Student: The target is a SNARE protein from Plasmodium.

Target sequence: MIEEENNTVHMEELERLVKNLPNQFNEKSSKCNNNLTSNISQEFYDEKKRAVTDILNKEKKKAYDDIENIKNYVLKNINIINEKNEGIRKQTDILNNERKQNLTCIINLENKIEIIKRMIM

Starting minibinder: MSRRRRRSREEEQEEKLEEFDEILEEFEEDLEELVDEALEVLDELPEDDDLSDEAWDPAPRKLRRLIRKVRRRIRKYHRRARRVARRNR

Folding the sequences together gives this model.
């Protein structure tokens, strides 16, 4: 339910970072004296590369976890259903045993009635 | 319809869980490729022209396209996972 909002937050952060790259580079360049600032450019580049990688990996992990949470919810429901089916199976077994006992009693009574009928006749 | 009734509930539950594992595996591979693409775009940034602001303009567009692609793929896998979850209620 909130998973799309969370994905939007990380991706919005990434979009802002990417959009501001040119301005942030200009800001760093102007603080250094001019000429060859290749060491500063490389440090800036490496820092932004790490930042993009970190945000993307956070987004990947969050999206992975969201899918896994959906799976775990389904697994929880499967376990609940299996527990209920086990209970129904046990109840069915009890009822079948009661039917068997009742049938045995009926057969015994029928036999006694038949014996009594033969004695009267 | 009669074939669905022929499969046991246990077989349907197992198939469902296997589909989630397939989604997670495909998601991991797909997203790794997209992250690698983003890093490749970033590796290209300083090589052509470090001296001007306009050297950076193509990279933000490439990265924004890639970001939209990542978003679309995440939504695709989320929709697929939700469809599997809803199947057979």
């Amino acid at each position: 339910m909130i998973e799309e909002e969370n994905n939007t937050v990380h991706m919005e952060e990434l979009e802002r970072l990417v959009k501001n790259l040119p301005n942030q580079f200009n800001e760093k360049s102007s603080k250094c004296n001019n000429n060859l600032t290749s060491n500063i450019s490389q440090e800036f580049y490496d820092e932004k590369k790490r930042a993009v990688t970190d945000i993307l990996n956070k987004e990947k992990k969050k999206a992975y976890d969201d899918i896994e949470n959906i799976k775990n919810y389904v697994l929880k429901n499967i376990n609940i259903i299996n527990e209920k089916n086990e209970g129904i199976r046990k109840q069915t077994d009890i009822l079948n045993n009661e039917r068997k006992q009742n049938l045995t009693c009926i057969i015994n009574l029928e036999n006694k009635i038949e014996i009594i009928k033969r004695m009267i006749m | 319809m009669s074939r669905r009734r022929r499969r046991s509930r246990e077989e349907e539950q197992e198939e469902k869980l296997e589909e989630f594992d397939e989604i997670l595996e495909e998601f991991e591979e797909d997203l790794e490729e997209l992250v690698d693409e983003a890093l490749e775009v970033l590796d290209e940034l300083p090589e052509d022209d470090d001296l001007s602001d306009e050297a950076w303009d193509p990279a933000p567009r490439k990265l924004r396209r890639l970001i939209r692609k990542v978003r679309r793929r995440i939504r695709k896998y989320h929709r697929r996972a939700r469809r599997v979850a809803r199947r057979n209620r």

Tutor: Every structure and outcome here comes from a prediction model, and no binding has been measured.

Student: Is binding gained or reduced with the binder mutation R82Q?

Tutor: Neither; it's predicted to be about unchanged, so the starting design remains our reference, the best so far. The second helix loses a salt bridge to target E3, and glutamine only grazes target I70. Binder H78 shifts from target A63 and I67 toward I70. That bridge appears dispensable.

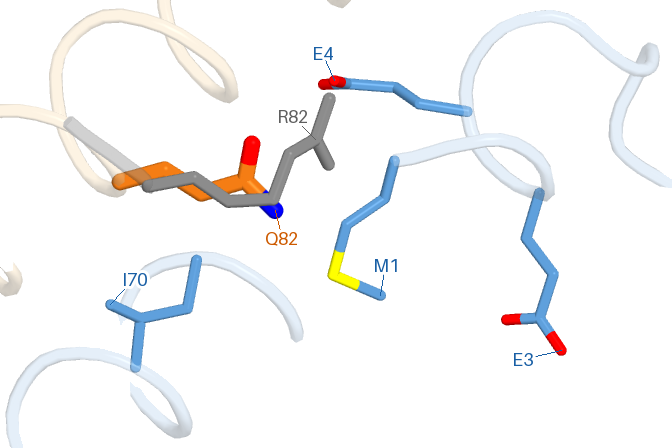
R82Q near target E3 and I70, with the old side chain gray, the new one orange and target residues blue. Throughout, dashed lines are the polar contacts of just the one model drawn; the text counts only contacts that most of the models share.

Student: Does R89L help or hurt?

Tutor: It helps in the prediction, and this candidate becomes the reference. The terminal arginine has no stable partner, whereas leucine lies against target I78, plausibly covering an exposed hydrophobic surface.

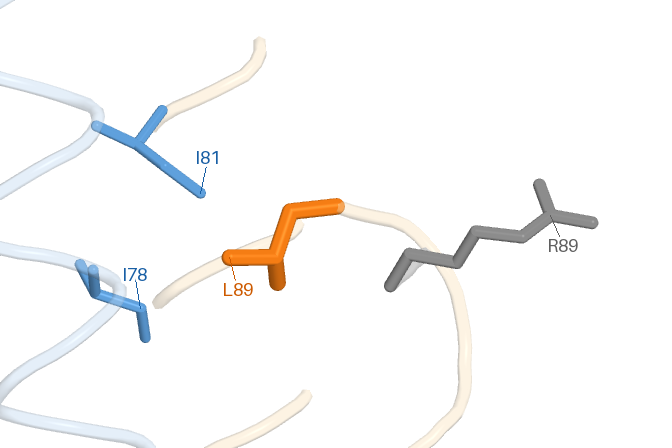
R89L near target I78 and I81, with the old binder superimposed on the new pose.

Student: Do R64Q and I67L together weaken or strengthen the association?

Tutor: They weaken it, by the model, so both are dropped. Either residue at 64 only brushes target V18 and K19. Binder I67 meets target M11, L14 and E15, while leucine meets L14 and V18, and binder E28 loses its packing against target Y64. Leucine's different branching may fit less well, but neither mutation is isolated.

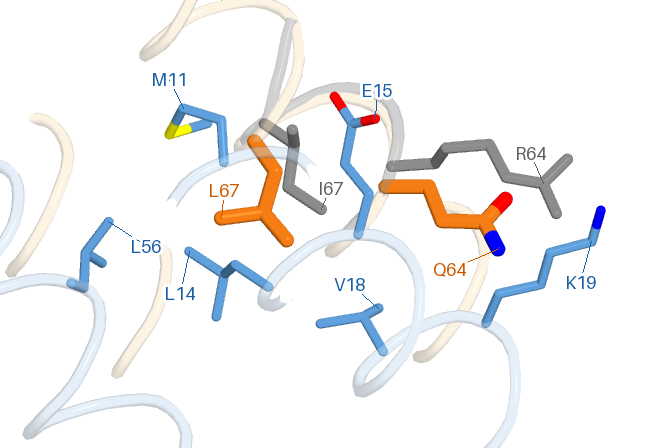
R64Q and I67L near target M11, L14, E15, V18 and K19.

Student: Is L24K likely to strengthen binding?

Tutor: No, it's predicted to weaken it greatly, and the reference stands. L24, in the first helix, rests against target Y64 and I67. This design may depend on that hydrophobic contact, but the candidate has no reliable placement to inspect.

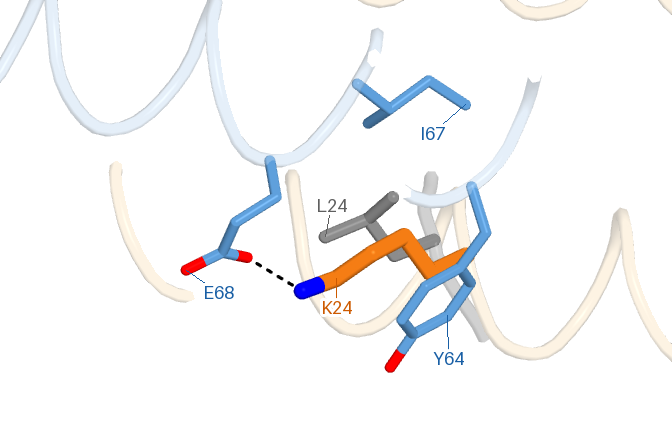
L24K near target Y64, I67 and E68.

Student: Does D49E give better affinity than the reference has?

Tutor: No, about equal predicted affinity, so D49 stays. Neither acid holds a lasting contact from this loop. The backbone of binder L45 gains a hydrogen bond to target Y45, while binder W56 loses touch with that tyrosine, perhaps an even trade.

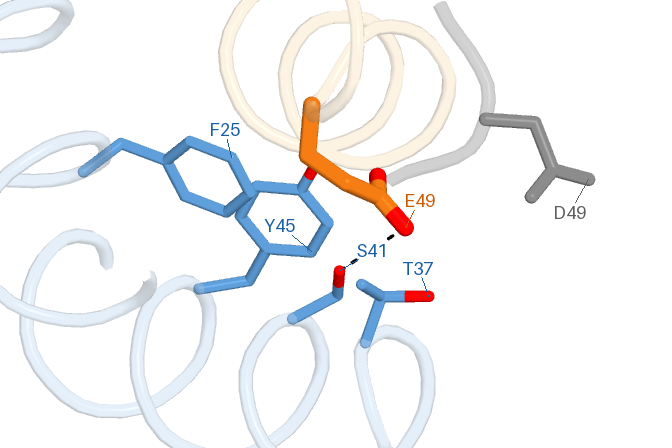
D49E near target F25, T37, S41 and Y45, with the old binder superimposed on the new pose.

Student: Is the D21Q version a better binder than the reference?

Tutor: No, it's predicted to be far poorer and is discarded. D21 forms a salt bridge with target K71, which neutral glutamine cannot do. The model no longer docks the binder convincingly, suggesting that this charge pair matters.

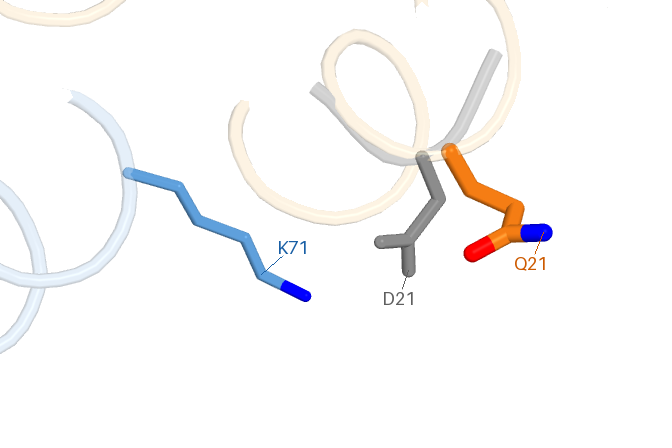
D21Q near target K71, with the candidate superimposed on the earlier pose.

Student: Is binding gained or reduced with L17A and L63I?

Tutor: Sharply reduced in the prediction, so neither is kept. Binder L17 touches target K71, L75 and I78, and binder L63 touches target V18. Alanine removes bulk and isoleucine moves a branch toward the backbone. Either could spoil the fit, and no dependable pose emerges.

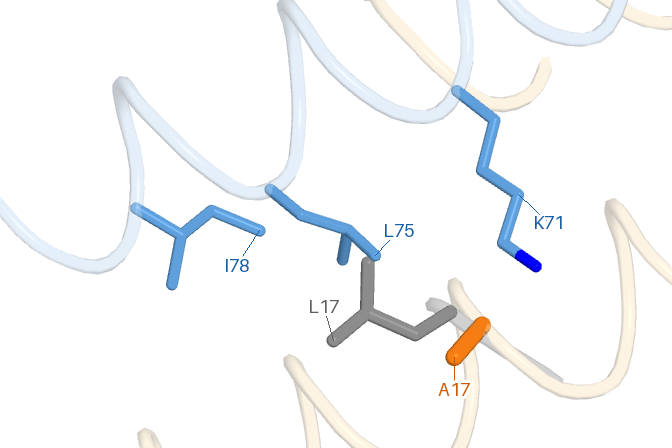
L17A near target K71, L75 and I78.

Student: Do L24A and E28T help or hurt?

Tutor: They hurt badly, the model says, and the reference holds. Besides L24's contacts with target Y64 and I67, the reference has E28 lying along target Y64 and K60, pairing with the lysine's charge. Both replacements are shorter, and threonine is neutral and less helix-friendly. The docking becomes uncertain, with neither mutation singled out.

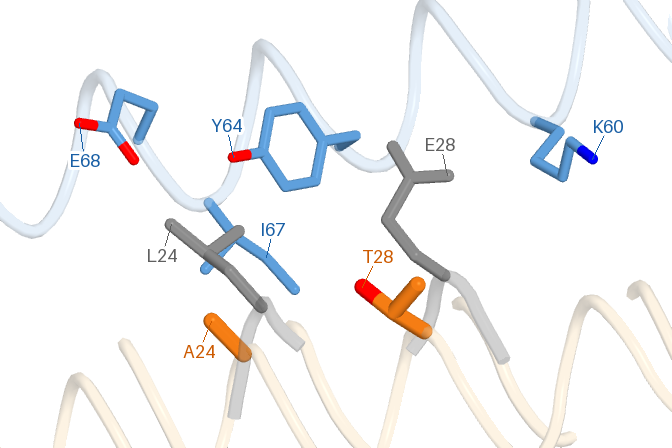
L24A and E28T near target K60, Y64, I67 and E68.

Student: Does F20H weaken or strengthen the association?

Tutor: It's predicted to weaken it severely, so F20 stays. Its ring sits against target I70, K71 and V74. Histidine is smaller and more polar, probably a poor match for this largely hydrophobic patch, and the model finds no trustworthy complex.

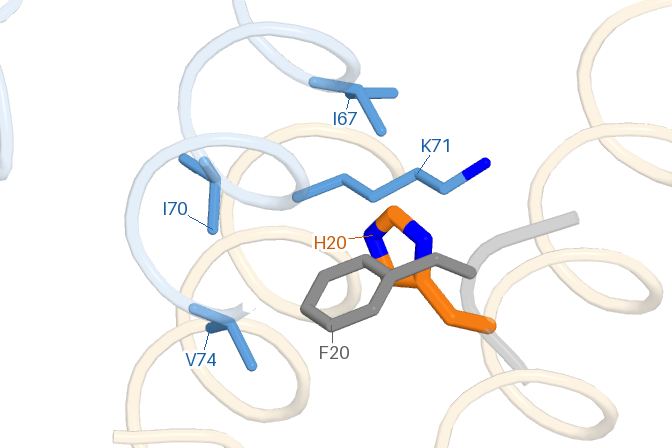
F20H near target I67, I70, K71 and V74, with the candidate superimposed on the earlier pose.

Student: Are Q13L and I67Y likely to strengthen binding?

Tutor: No, they probably weaken it greatly, and both are dropped. Binder Q13 touches target I78 and hydrogen-bonds to N82, a bond leucine cannot make. Tyrosine may crowd the space binder I67 occupies beside target M11, L14 and E15. With the pose uncertain and the mutations combined, the cause stays open.

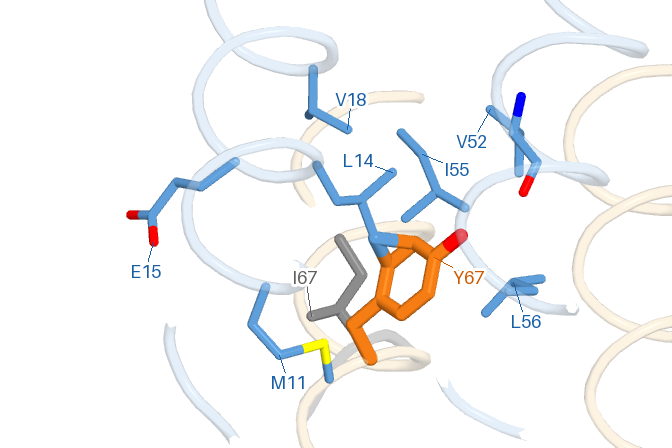
I67Y near target M11, L14, E15 and V18.

Student: Does V70P give better affinity than the reference has?

Tutor: No, far poorer predicted affinity, so it's set aside. V70 meets target M11 from within the second helix. Proline lacks the backbone hydrogen a helix needs, so a kink could explain why the binder finds no settled position.

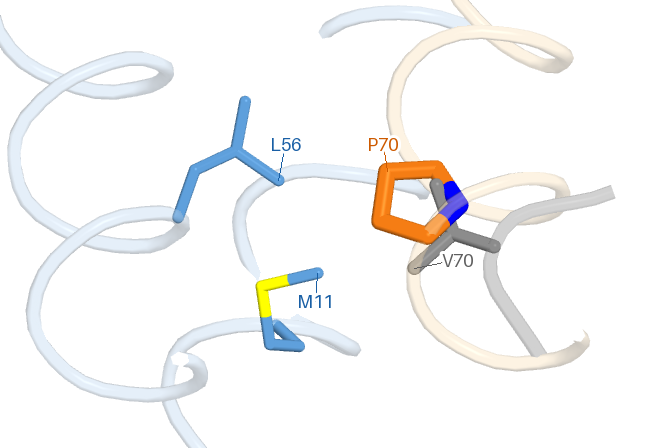
V70P near target M11 and L56.

Student: Is the V35I version a better binder?

Tutor: Yes, it's predicted to be better and becomes the reference. Both side chains contact target L56, and isoleucine's extra carbon may fill the space more snugly. The contacts alone don't explain the gain: binder F27 even loses touch with target I67.

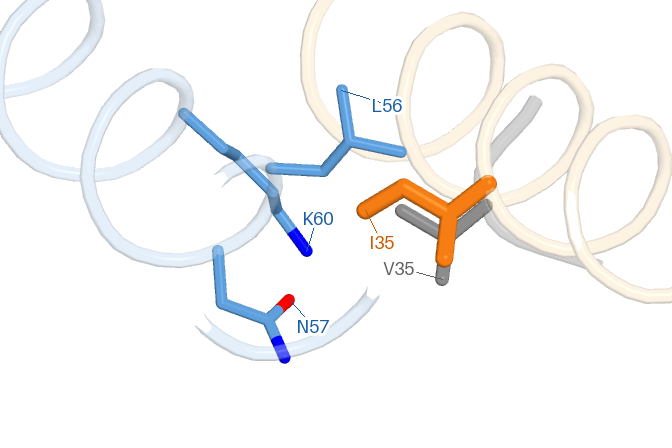
V35I near target L56, N57 and K60.

Student: Is binding gained or reduced with L42F and R75K?

Tutor: Gained, by prediction, and both enter the reference. Phenylalanine keeps leucine's contacts with target K49 and V52 and also reaches L21 and K48. Binder R75 has no regular partner, and lysine merely skims target N6. The larger ring is the likelier contributor, though it isn't tested alone.

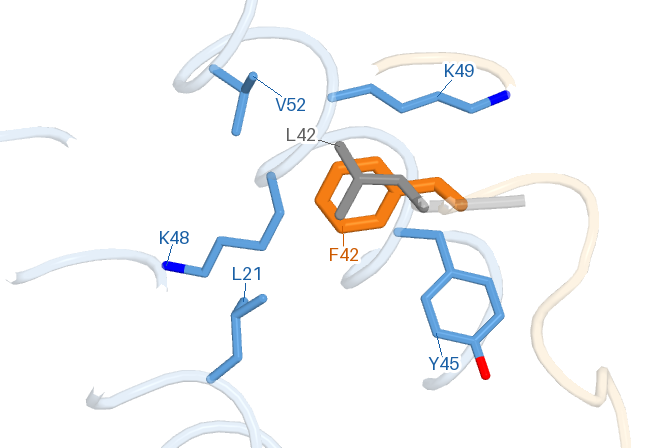
L42F near target L21, Y45, K48, K49 and V52.

Student: Does L24K help or hurt on this reference?

Tutor: Neither; predicted binding is about level, and L24 stays. Lysine's carbon chain keeps the contacts with target Y64 and I67, while its tip pairs with target E68 but approaches the like-charged K71. Binder E28 loses its bridge to target K60. Perhaps the intervening mutations anchor the binder enough to tolerate what was so costly before.

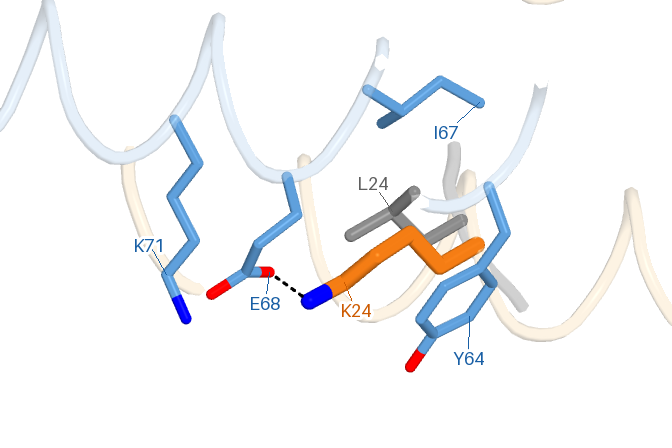
L24K near target Y64, I67, E68 and K71.

Student: Do P60V and R71K weaken or strengthen the association?

Tutor: They strengthen it in the model, giving a new reference. Valine keeps proline's contact with target P22 and may steady the second helix. Lysine retains the salt bridge to target E15, adding a hydrogen bond to N7 and contact with M11. In the binder's loop, the D48 and D49 backbones now hydrogen-bond to target S41 and S29, respectively, and D49 touches S38. The credit can't be divided between the mutations.

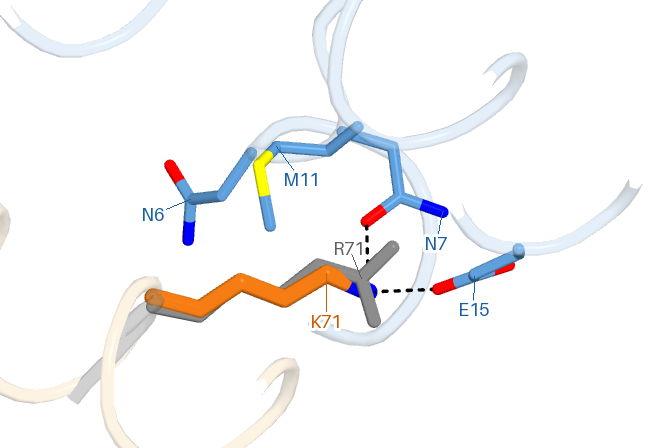
R71K near target N6, N7, M11 and E15.

Student: Is E47T likely to strengthen binding?

Tutor: No, it's probably neutral and isn't kept. The loop glutamate only brushes target S41 and Q42, while threonine's backbone hydrogen-bonds to S41. Binder D49 loses contact with target I40, and binder R64 moves away from the like-charged target K19. These shifts may cancel.

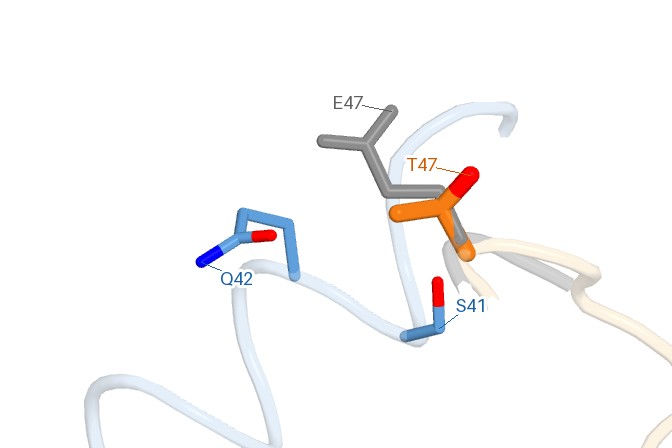
E47T near target S41 and Q42.

Student: Do L24K and L31I give better affinity than the reference has?

Tutor: No, about equal predicted affinity, so both leucines stay. Lysine again lies against target Y64 and I67, between the attraction of E68 and the repulsion of K71. Isoleucine preserves leucine's contact with target K60, so the packing seems largely intact.

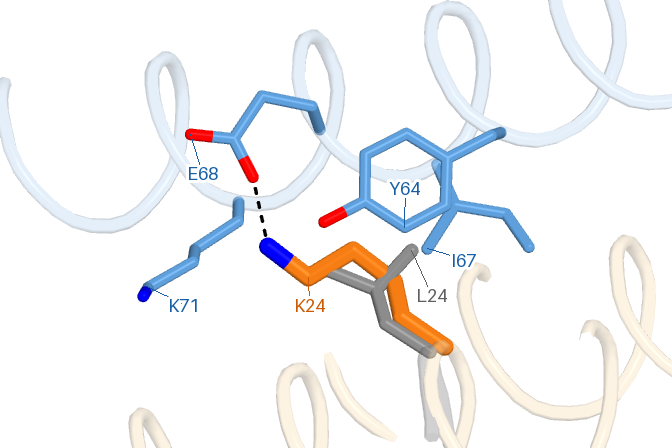
L24K near target Y64, I67, E68 and K71.

Student: Is the Q13N version a better binder?

Tutor: No, they're predicted to be on par, and Q13 stays. The shorter asparagine still touches target I78 but loses the hydrogen bond to N82, which seems inessential here. Binder D49 also leaves target S38, and binder R64 again parts from target K19.

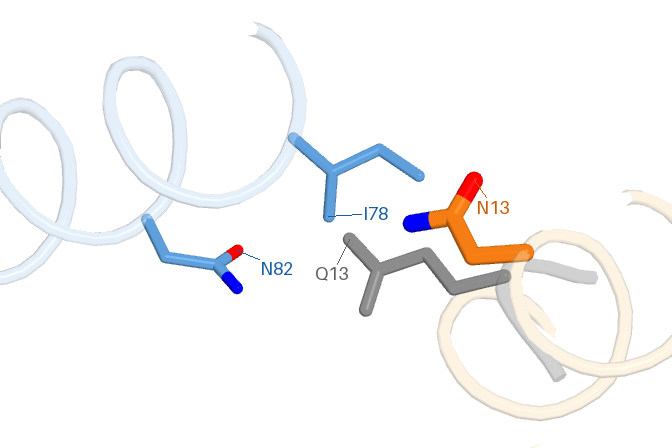
Q13N near target I78 and N82.

Student: Which design is best overall?

Tutor: The one carrying V35I, L42F, P60V, R71K, R75K and R89L. Its predicted binding is far better than the starting design's and its interface is confidently modelled, although L89 no longer shows its contact with target I78.

Final sequence: MSRRRRRSREEEQEEKLEEFDEILEEFEEDLEELIDEALEVFDELPEDDDLSDEAWDPAVRKLRRLIRKVKRRIKKYHRRARRVARRNL

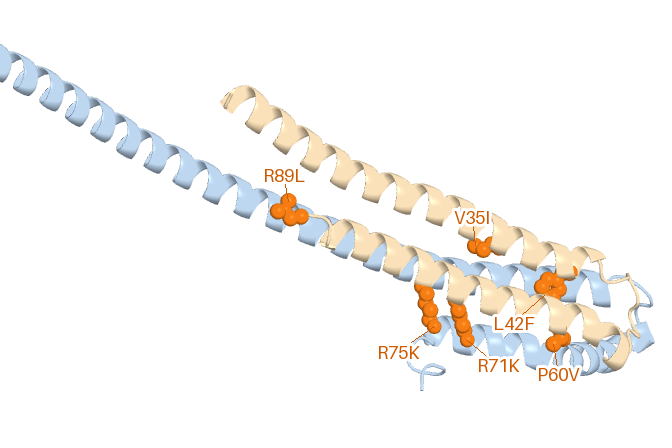
The final complex, with the target pale blue, the binder pale orange and the mutated side chains as orange spheres.

Student: What does this target want from a binder?

Tutor: The predictions favor two helices with hydrophobic faces. On the first, they favor binder L17 against target L75, F20 against I70 and V74, I35 against L56, and F42 reaching L21 and V52. Leucine at 24 suits target Y64 and I67, with lysine tolerated only in the later designs. Acids face the target's lysines: binder D21 pairs with K71, E28 and E32 with K60, and D43 with K49, though only D21 is tested alone.

On the second helix, binder W56, L63, I67 and V70 cover the target's hydrophobic residues from M11 to F25, and binder K71 supplies a positive charge for target E15. The connecting loop offers hydrogen bonds around target S41.

The predictions argue against neutralizing binder D21, making F20 polar or putting proline mid-helix. Shrinking L17 or L24 and replacing I67 also look risky, though that evidence comes only from paired mutations.